Side-chain swaps in a nanobody against an acyl carrier protein

The target is an acyl carrier protein from Aurantimonadaceae, or possibly one domain of it: MLTSAVDAASAEARAVVGPKVRAAIADILGVAKFEVTDGASLTNDLGADSLDLVEIAIELEGQFDVVLDDETVERAASVKDFVDAVMTCLARRAS

The starting binder is a nanobody, numbered sequentially along its chain: QVQLVETGGGLVQAGGSLRLSCAASGNISSLSNMGWFRQAPGKQRELVAAILYNGKTNYADSVKGRFTISRDNTKGSVYLQMNSLKPEDTAVYYCAADLAPSEYTDEVYWGRGTQVTVSS

This is the structural model for those sequences.
């Protein structure tokens, strides 16, 4: 079915983006990948400060060739927020 | 392929201590991160403690000052010393490892778990 194929393609894209985002976050913050779950708070659970969030954004922009706006970066509370932000940028670029 | 086996669980009275051990099989390297998670019935699995390949440790707030994670890189083993145990520490404890670093995977290896029961 067409809807199922689109859902599979979107899930496949997230399956590639998610691990890359989590790996970048783990590396920049100096934590294990198993600590970097989608629901983890960047500041409270993983110890990120505002400079870390900027560094994460810069790394992701380079890896995915996207632009993450300043408001998105400043308001990112969780790992999922960064994954969603990258996915959104990739979706806009494709359309 | 990495397999993890936890030992050291059991029944202990509140205020007591237990030491959990996790033995890794396969070619786990000193470059891996290792840790412990726990899951009580009906609750989500939560991080208890992590020890990174560089020796950095991280603890859940609820266990800080009571639990100590350590590792023996020559054996690929990780340990959790659990002191001042409380009934709320009752859970199945899982050993975890990730093979660092990888840009393309959140591959994490999990043990089968060992039960810890703290009676009041």
């Amino acid at each position: 079915m067409l809807t199922s194929a689109v859902d599979a393609a979107s899930a496949e894209a997230r399956a590639v983006v998610g691990p890359k985002v989590r790996a970048a976050i783990a590396d920049i913050l100096g934590v294990a990948k198993f600590e970097v779950t989608d629901g983890a708070s960047l500041t409270n659970d993983l110890g990120a400060d505002s400079l870390d969030l900027v560094e994460i954004a810069i790394e992701l922009e380079g890896q995915f060739d996207v632009v993450l706006d300043d408001e998105t970066v400043e308001r990112a509370a969780s790992v999922k927020d960064f994954v969603d932000a990258v996915m959104t940028c990739l979706a806009r670029r494709a359309s | 392929q990495v397999q993890l086996v936890e030992t050291g669980g059991g029944l202990v009275q509140a205020g007591g201590s237990l030491r959990l051990s996790c033995a890794a099989s396969g070619n786990i390297s000193s470059l891996s991160n290792m840790g412990w998670f726990r899951q009580a019935p009906g609750k989500q699995r939560e991080l208890v403690a992590a020890i990174l390949y560089n020796g950095k440790t991280n603890y859940a707030d609820s266990v800080k000052g009571r639990f100590t994670i350590s590792r023996d890189n020559t054996k690929g083993s990780v340990y959790l010393q659990m002191n001042s145990l409380k009934p709320e520490d009752t859970a199945v404890y899982y050993c975890a490892a990730d093979l660092a670093p990888s840009e393309y995977t959140d591959e994490v290896y999990w043990g089968r778990g060992t039960q810890v029961t703290v009676s009041s």

Every structure and every effect on binding described here is a computed prediction, and none is a measurement.

Grafting Y104P onto the starting design greatly improves its predicted grip on the target. In CDR3, tyrosine and proline both rest against target K20, but the surrounding loop adjusts. Binder D98 trades its backbone hydrogen bonds to target K33 and F34 for a salt bridge with K33, and the backbone of binder A100 gains a bond to that lysine. Proline restricts the main chain and may hold the loop in a suitable shape. This mutant becomes the incumbent, the design on which further swaps are made.

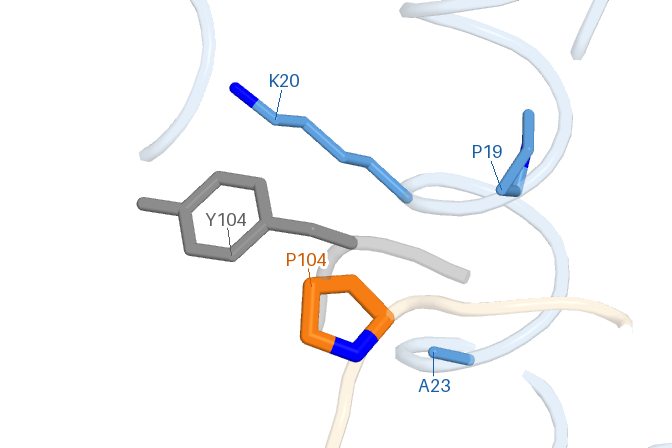
Y104P beside target P19, K20 and A23, with the old side chain gray, the new one orange and target residues blue. These views use one predicted model apiece and draw its polar contacts as dashes; some don't hold up in repeat predictions, and the text doesn't count them.

L52I renders the modelled binder less sticky than the incumbent. Either side chain at this CDR2 position lies against target V31 and A32. Elsewhere, binder A50 and K56 lose their packing against target E35 and G30, and binder D98 reverts to its earlier contacts. Isoleucine branches closer to the backbone than leucine, which may shift how CDR2 sits. Leucine stays.

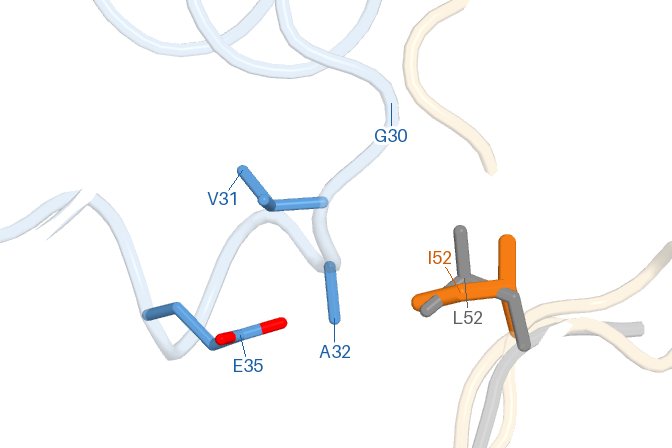
L52I with target G30, V31, A32 and E35.

N33Q+L52I is a large regression from the incumbent in predicted binding. Binder N33, in CDR1, and L52 both touch target A32 beforehand, but the mutant cannot be placed reliably on the target. Since L52I alone costs less, the longer glutamine appears to add to the damage, perhaps by crowding A32. Neither swap is kept.

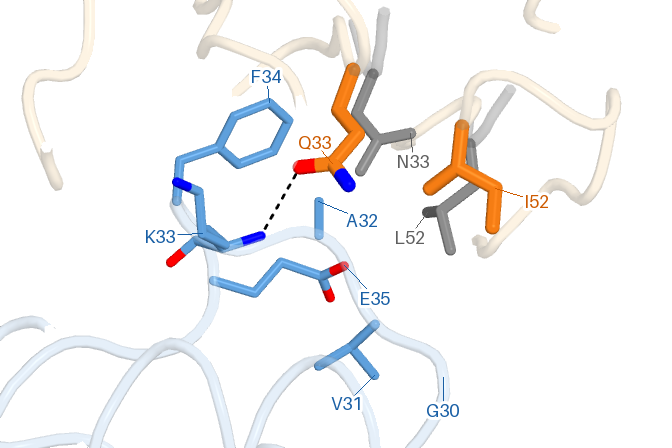
N33Q+L52I with the target stretch from G30 to E35.

N33G+T57A is likely an improvement in computed binding. Where binder N33 sits against target A32, glycine only grazes A32 and F34, while CDR2 position 57 makes no lasting contact in either form. Target F34 gains binder L47 as a partner and loses V108, and binder D98 exchanges its salt bridge with target K33 for packing and a backbone hydrogen bond. Removing a side chain may let the target settle more comfortably, although the two swaps are not tested apart. Both enter the incumbent.

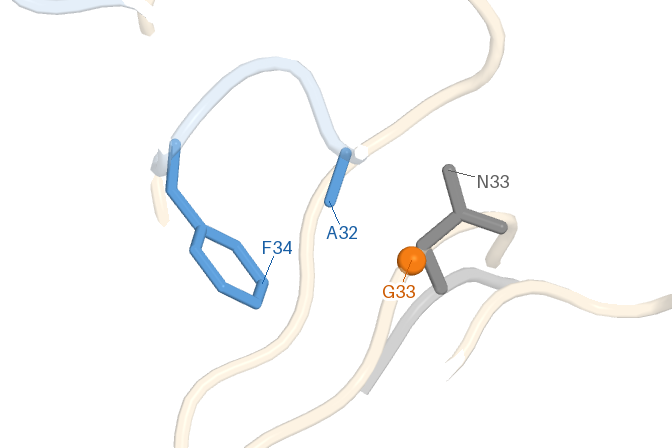
N33G with target A32 and F34.

Y53L+N58R yields a binder predicted to grip the target more firmly than the incumbent does. Both positions lie in CDR2, and residue 53 has no stable contact before or after. Binder N58 offers a hydrogen bond to target E35, whereas arginine forms a salt bridge with E35, lies along V31 and E35, and reaches the backbone of target D45. Binder V108 also returns to target F34. A long, positive side chain suits this acidic patch and is the plausible cause, though a contribution from Y53L cannot be excluded. Both swaps are carried forward.

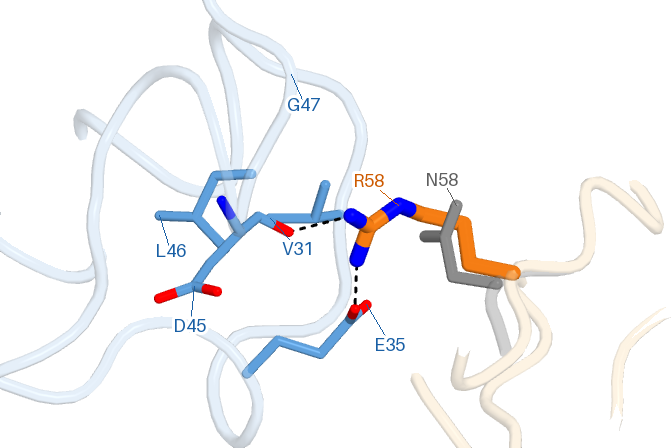
N58R with target V31, E35, D45, L46 and G47.

In this binder, L99D+T105L sharply reduces predicted binding. Both CDR3 residues hydrogen-bond to target K33 through their backbones in the incumbent, and their replacements hardly reach it. Binder P104 also parts from target K20. An aspartate near a lysine might seem attractive, but no salt bridge appears, which suggests that loop shape matters more here than added charge. The mutant is dropped.

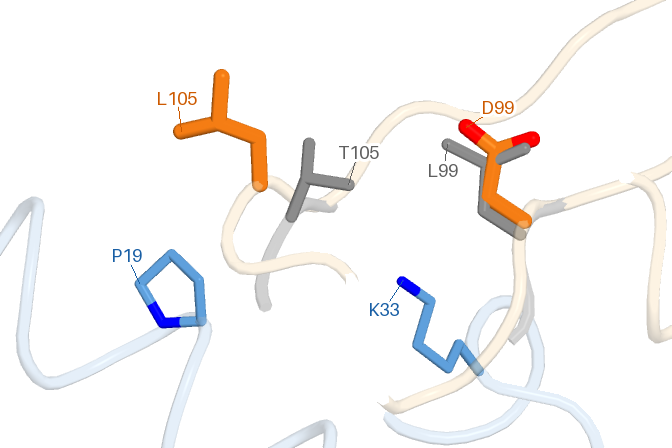
L99D+T105L with target P19 and K33.

Adding G33F+L99W to the incumbent greatly loosens its computed grip. Binder G33 lies close to target A32 and F34, and the backbone of L99 binds target K33. With large aromatic rings at both positions, no dependable binding arrangement emerges. Crowding is a reasonable inference, consistent with the glutamine mutant at position 33, but either ring could be responsible. The incumbent stands.

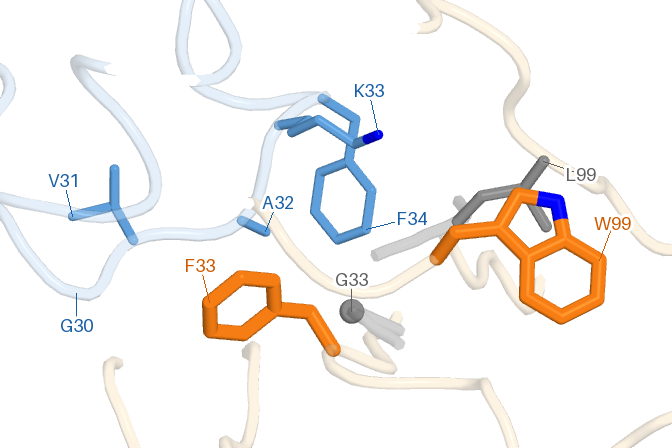
G33F+L99W with the target stretch from G30 to F34.

P101R+T105Q is predicted to make the binder less sticky toward the target. In CDR3, P101 rests on target D27, while arginine only brushes D27 and K33 despite its chance of a charge pair. Glutamine at binder position 105 loses the backbone bond to target K33, and the contacts of binder L47 with target F34 and binder P104 with target K20 lapse too. The original proline and threonine may help shape the loop, and both remain.

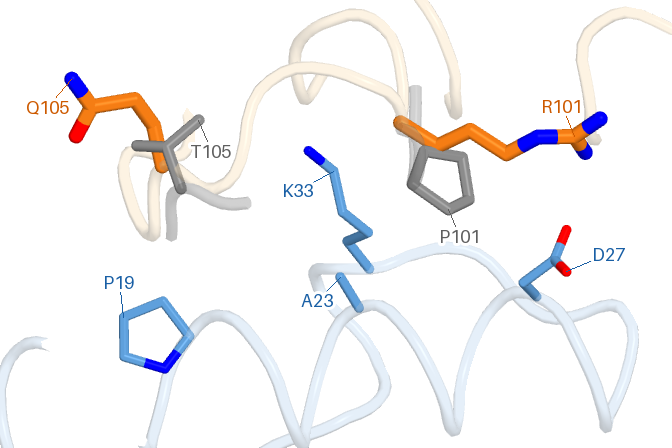
P101R+T105Q with target P19, A23, D27 and K33.

G35S+L99P marks a steep regression from the incumbent in modelled binding. Binder G35, at the end of CDR1, lies just within reach of target F34, and L99 belongs to the backbone that holds target K33. The mutant has no trustworthy placement, so its contacts are unknown. Serine may take up space needed by F34, proline may distort CDR3, or both may happen. Neither is adopted.

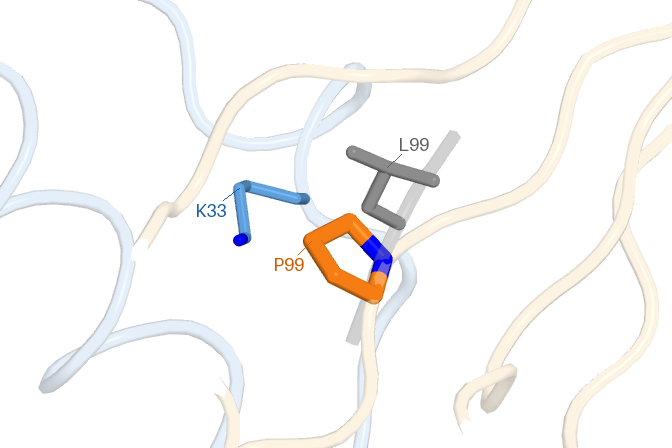
L99P with target K33.

L52T+P104N is likely a setback for predicted binding. Binder L52 spans target G30, V31 and A32, but the shorter, more polar threonine retains only V31. Asparagine at binder position 104 scarcely meets target K20, on which the proline rests, and binder A100 and P101 lose their holds on target K33 and D27. The pair seems to sacrifice both nonpolar coverage in CDR2 and order in CDR3, in unknown proportions, and is set aside.

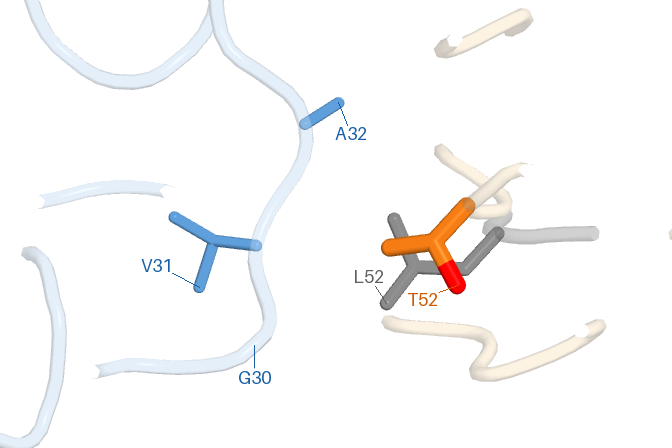
L52T with target G30, V31 and A32.

L99Y gives a binder expected to hold the target less firmly than the incumbent. The backbone hydrogen bond from this position to target K33 fades to a marginal contact, while binder L47 comes away from target F34 and binder P104 from target K20. A side chain can thus matter even where the contact is made by the main chain, presumably because it influences how the loop lies. Leucine is retained.

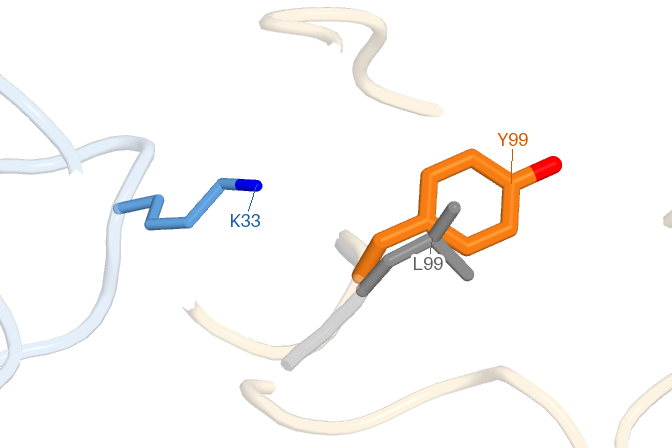
L99Y with target K33.

In the incumbent, L52I+E103D reduces computed binding. Isoleucine still covers target G30, V31 and A32, and aspartate in CDR3 preserves the backbone bond to target K33. The differences lie further off, as binder R58 shifts its packing from target E35 to L46 and binder P104 leaves target K20. L52I is unfavorable alone in an earlier background, so this result says little about E103D. Both are discarded.

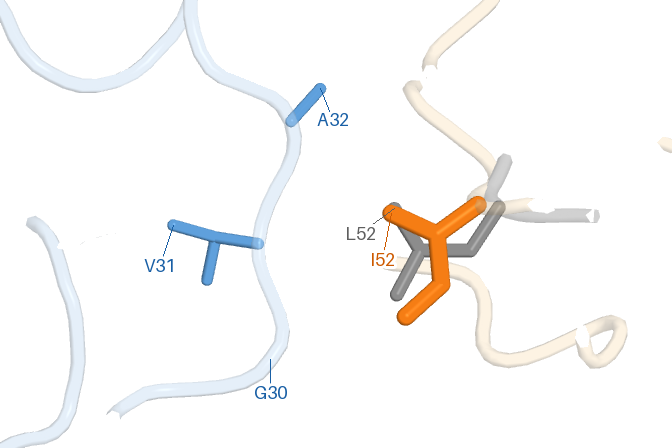
L52I with target G30, V31 and A32.

Grafting G35K+D98P onto the incumbent severely weakens its predicted grip. Binder D98, in CDR3, lies against target K33 and F34 and hydrogen-bonds to their backbone, for which a proline side chain has no polar group. Lysine meanwhile puts a long, charged chain where binder G35 leaves room beside target F34. Either change could explain why no convincing complex is found, and neither is kept.

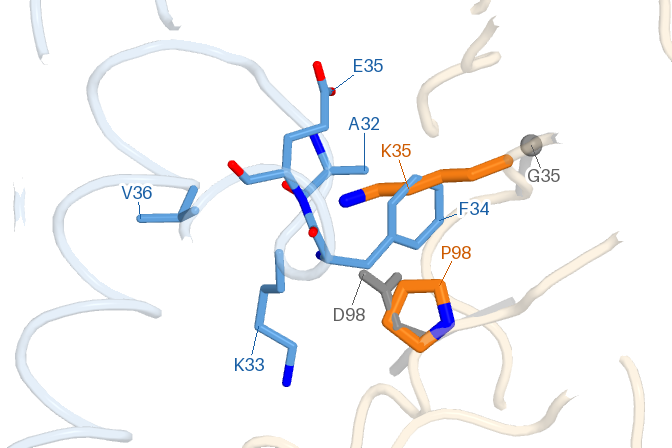
G35K+D98P laid onto the incumbent's pose, with target A32, K33, F34, E35 and V36.

A100S+T105H leaves the modelled binder less sticky toward the target. Both CDR3 positions keep their backbone hydrogen bonds to target K33, and nothing is gained or lost elsewhere. The contacts do not explain the decline. The incumbent keeps its alanine and threonine.

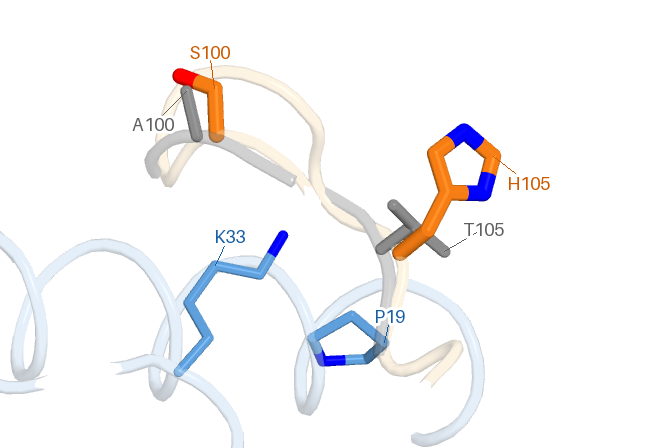
A100S+T105H with target P19 and K33.

G35N is a large step back from the incumbent in predicted binding. Glycine makes only glancing contact with target F34, yet asparagine in its place leaves the binder without a reliable docking position. This single swap shows that a change at binder position 35 is enough to disrupt the model. Glycine's value probably lies in the space it leaves for the phenyl ring, a reading that also fits the serine and lysine mutants. Glycine stays.

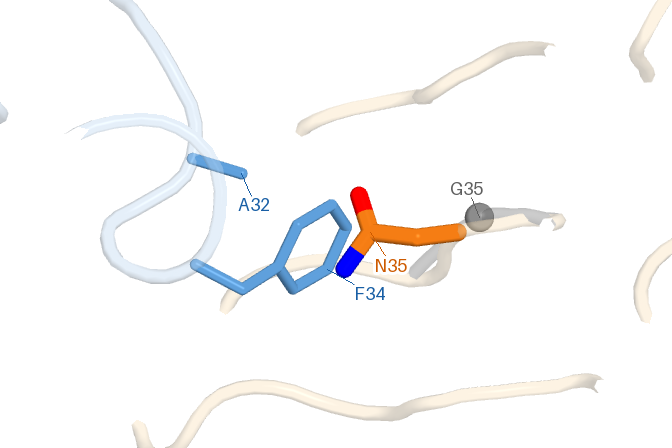
G35N laid onto the incumbent's pose, with target A32 and F34.

G35L+D98S is likely a major setback for computed binding. Again the complex is too uncertain for new contacts to be assigned. Leucine is chemically compatible with target F34 but may compete with it for space, while serine lacks the charge and reach of binder D98 at target K33 and F34. The two effects cannot be separated, and the incumbent is unchanged.

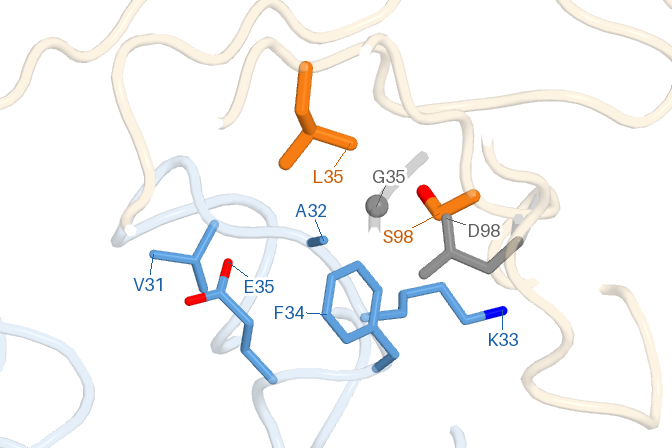
G35L+D98S with the target stretch from V31 to E35.

R58Y+A100G produces a binder predicted to grip far less firmly than the incumbent. Tyrosine still lies against target V31 and E35 and finds a hydrogen bond to the backbone of G30, but it gives up arginine's salt bridge to E35 and bond to D45. Glycine at binder position 100 keeps the backbone bond to target K33, while binder V108 loses target F34. The missing charge pair is a plausible cause, though a more flexible CDR3 may contribute. The mutant is rejected.

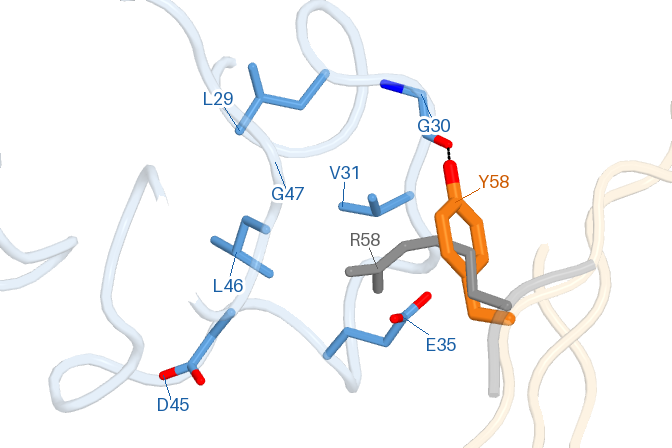
R58Y with target L29, G30, V31, E35, D45, L46 and G47.

In this binder, L52F greatly reduces predicted binding. Phenylalanine meets target G30, V31 and A32 just as leucine does, but binder L47 loses target F34 and E35, and binder K56 loses its bond to the backbone of target G30. The larger ring appears to keep its own contacts while holding its neighbors off the surface. Leucine remains.

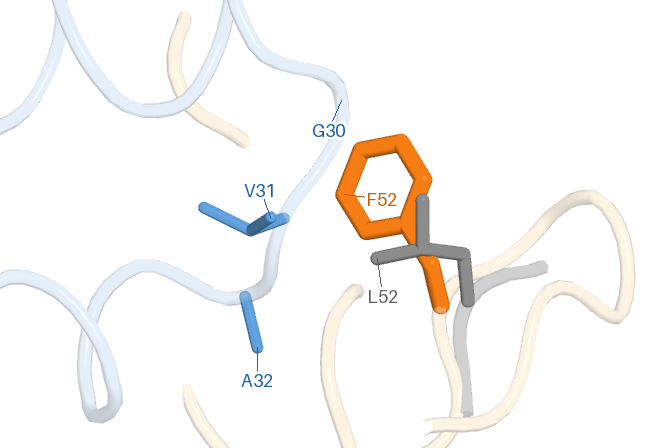
L52F with target G30, V31 and A32.

The best design overall carries N33G+Y53L+T57A+N58R+Y104P. It is predicted to bind far better than the starting nanobody, and its interface is modelled with confidence.

Its sequence is: QVQLVETGGGLVQAGGSLRLSCAASGNISSLSGMGWFRQAPGKQRELVAAILLNGKARYADSVKGRFTISRDNTKGSVYLQMNSLKPEDTAVYYCAADLAPSEPTDEVYWGRGTQVTVSS

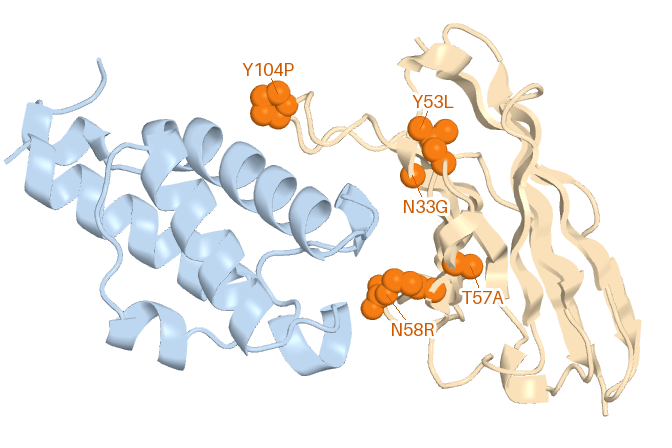
The whole final complex, with the target pale blue, the binder pale orange and side chains that differ from the start as orange spheres.

The predictions favor a binder that encloses the target stretch from G30 to E35. Target F34 is best served by nonpolar surroundings, supplied by binder F37, L47, A50 and V108, with glycine at binder position 35 and probably at 33 to leave room. In CDR2, position 52 favors leucine against target G30, V31 and A32, over both beta-branched and aromatic alternatives. Long, positive side chains complete this side, with binder K56 bonding to the backbone of target L29 and G30, and binder R58 pairing with target E35 and reaching D45.

In CDR3, the predictions favor a loop that presents its backbone to target K33 through binder residues 99, 100, 103 and 105, while D98 binds the target's own backbone. Prolines at binder positions 101 and 104 rest on target D27 and K20, with the clearest evidence for 104, and binder D106, which is never varied, pairs with target R22. The changes to avoid are any side chain at binder position 35, added bulk at 33, a different shape at 52, loss of the charge at 58, and replacement of D98, L99 or T105, although several of these cautions rest on paired swaps alone.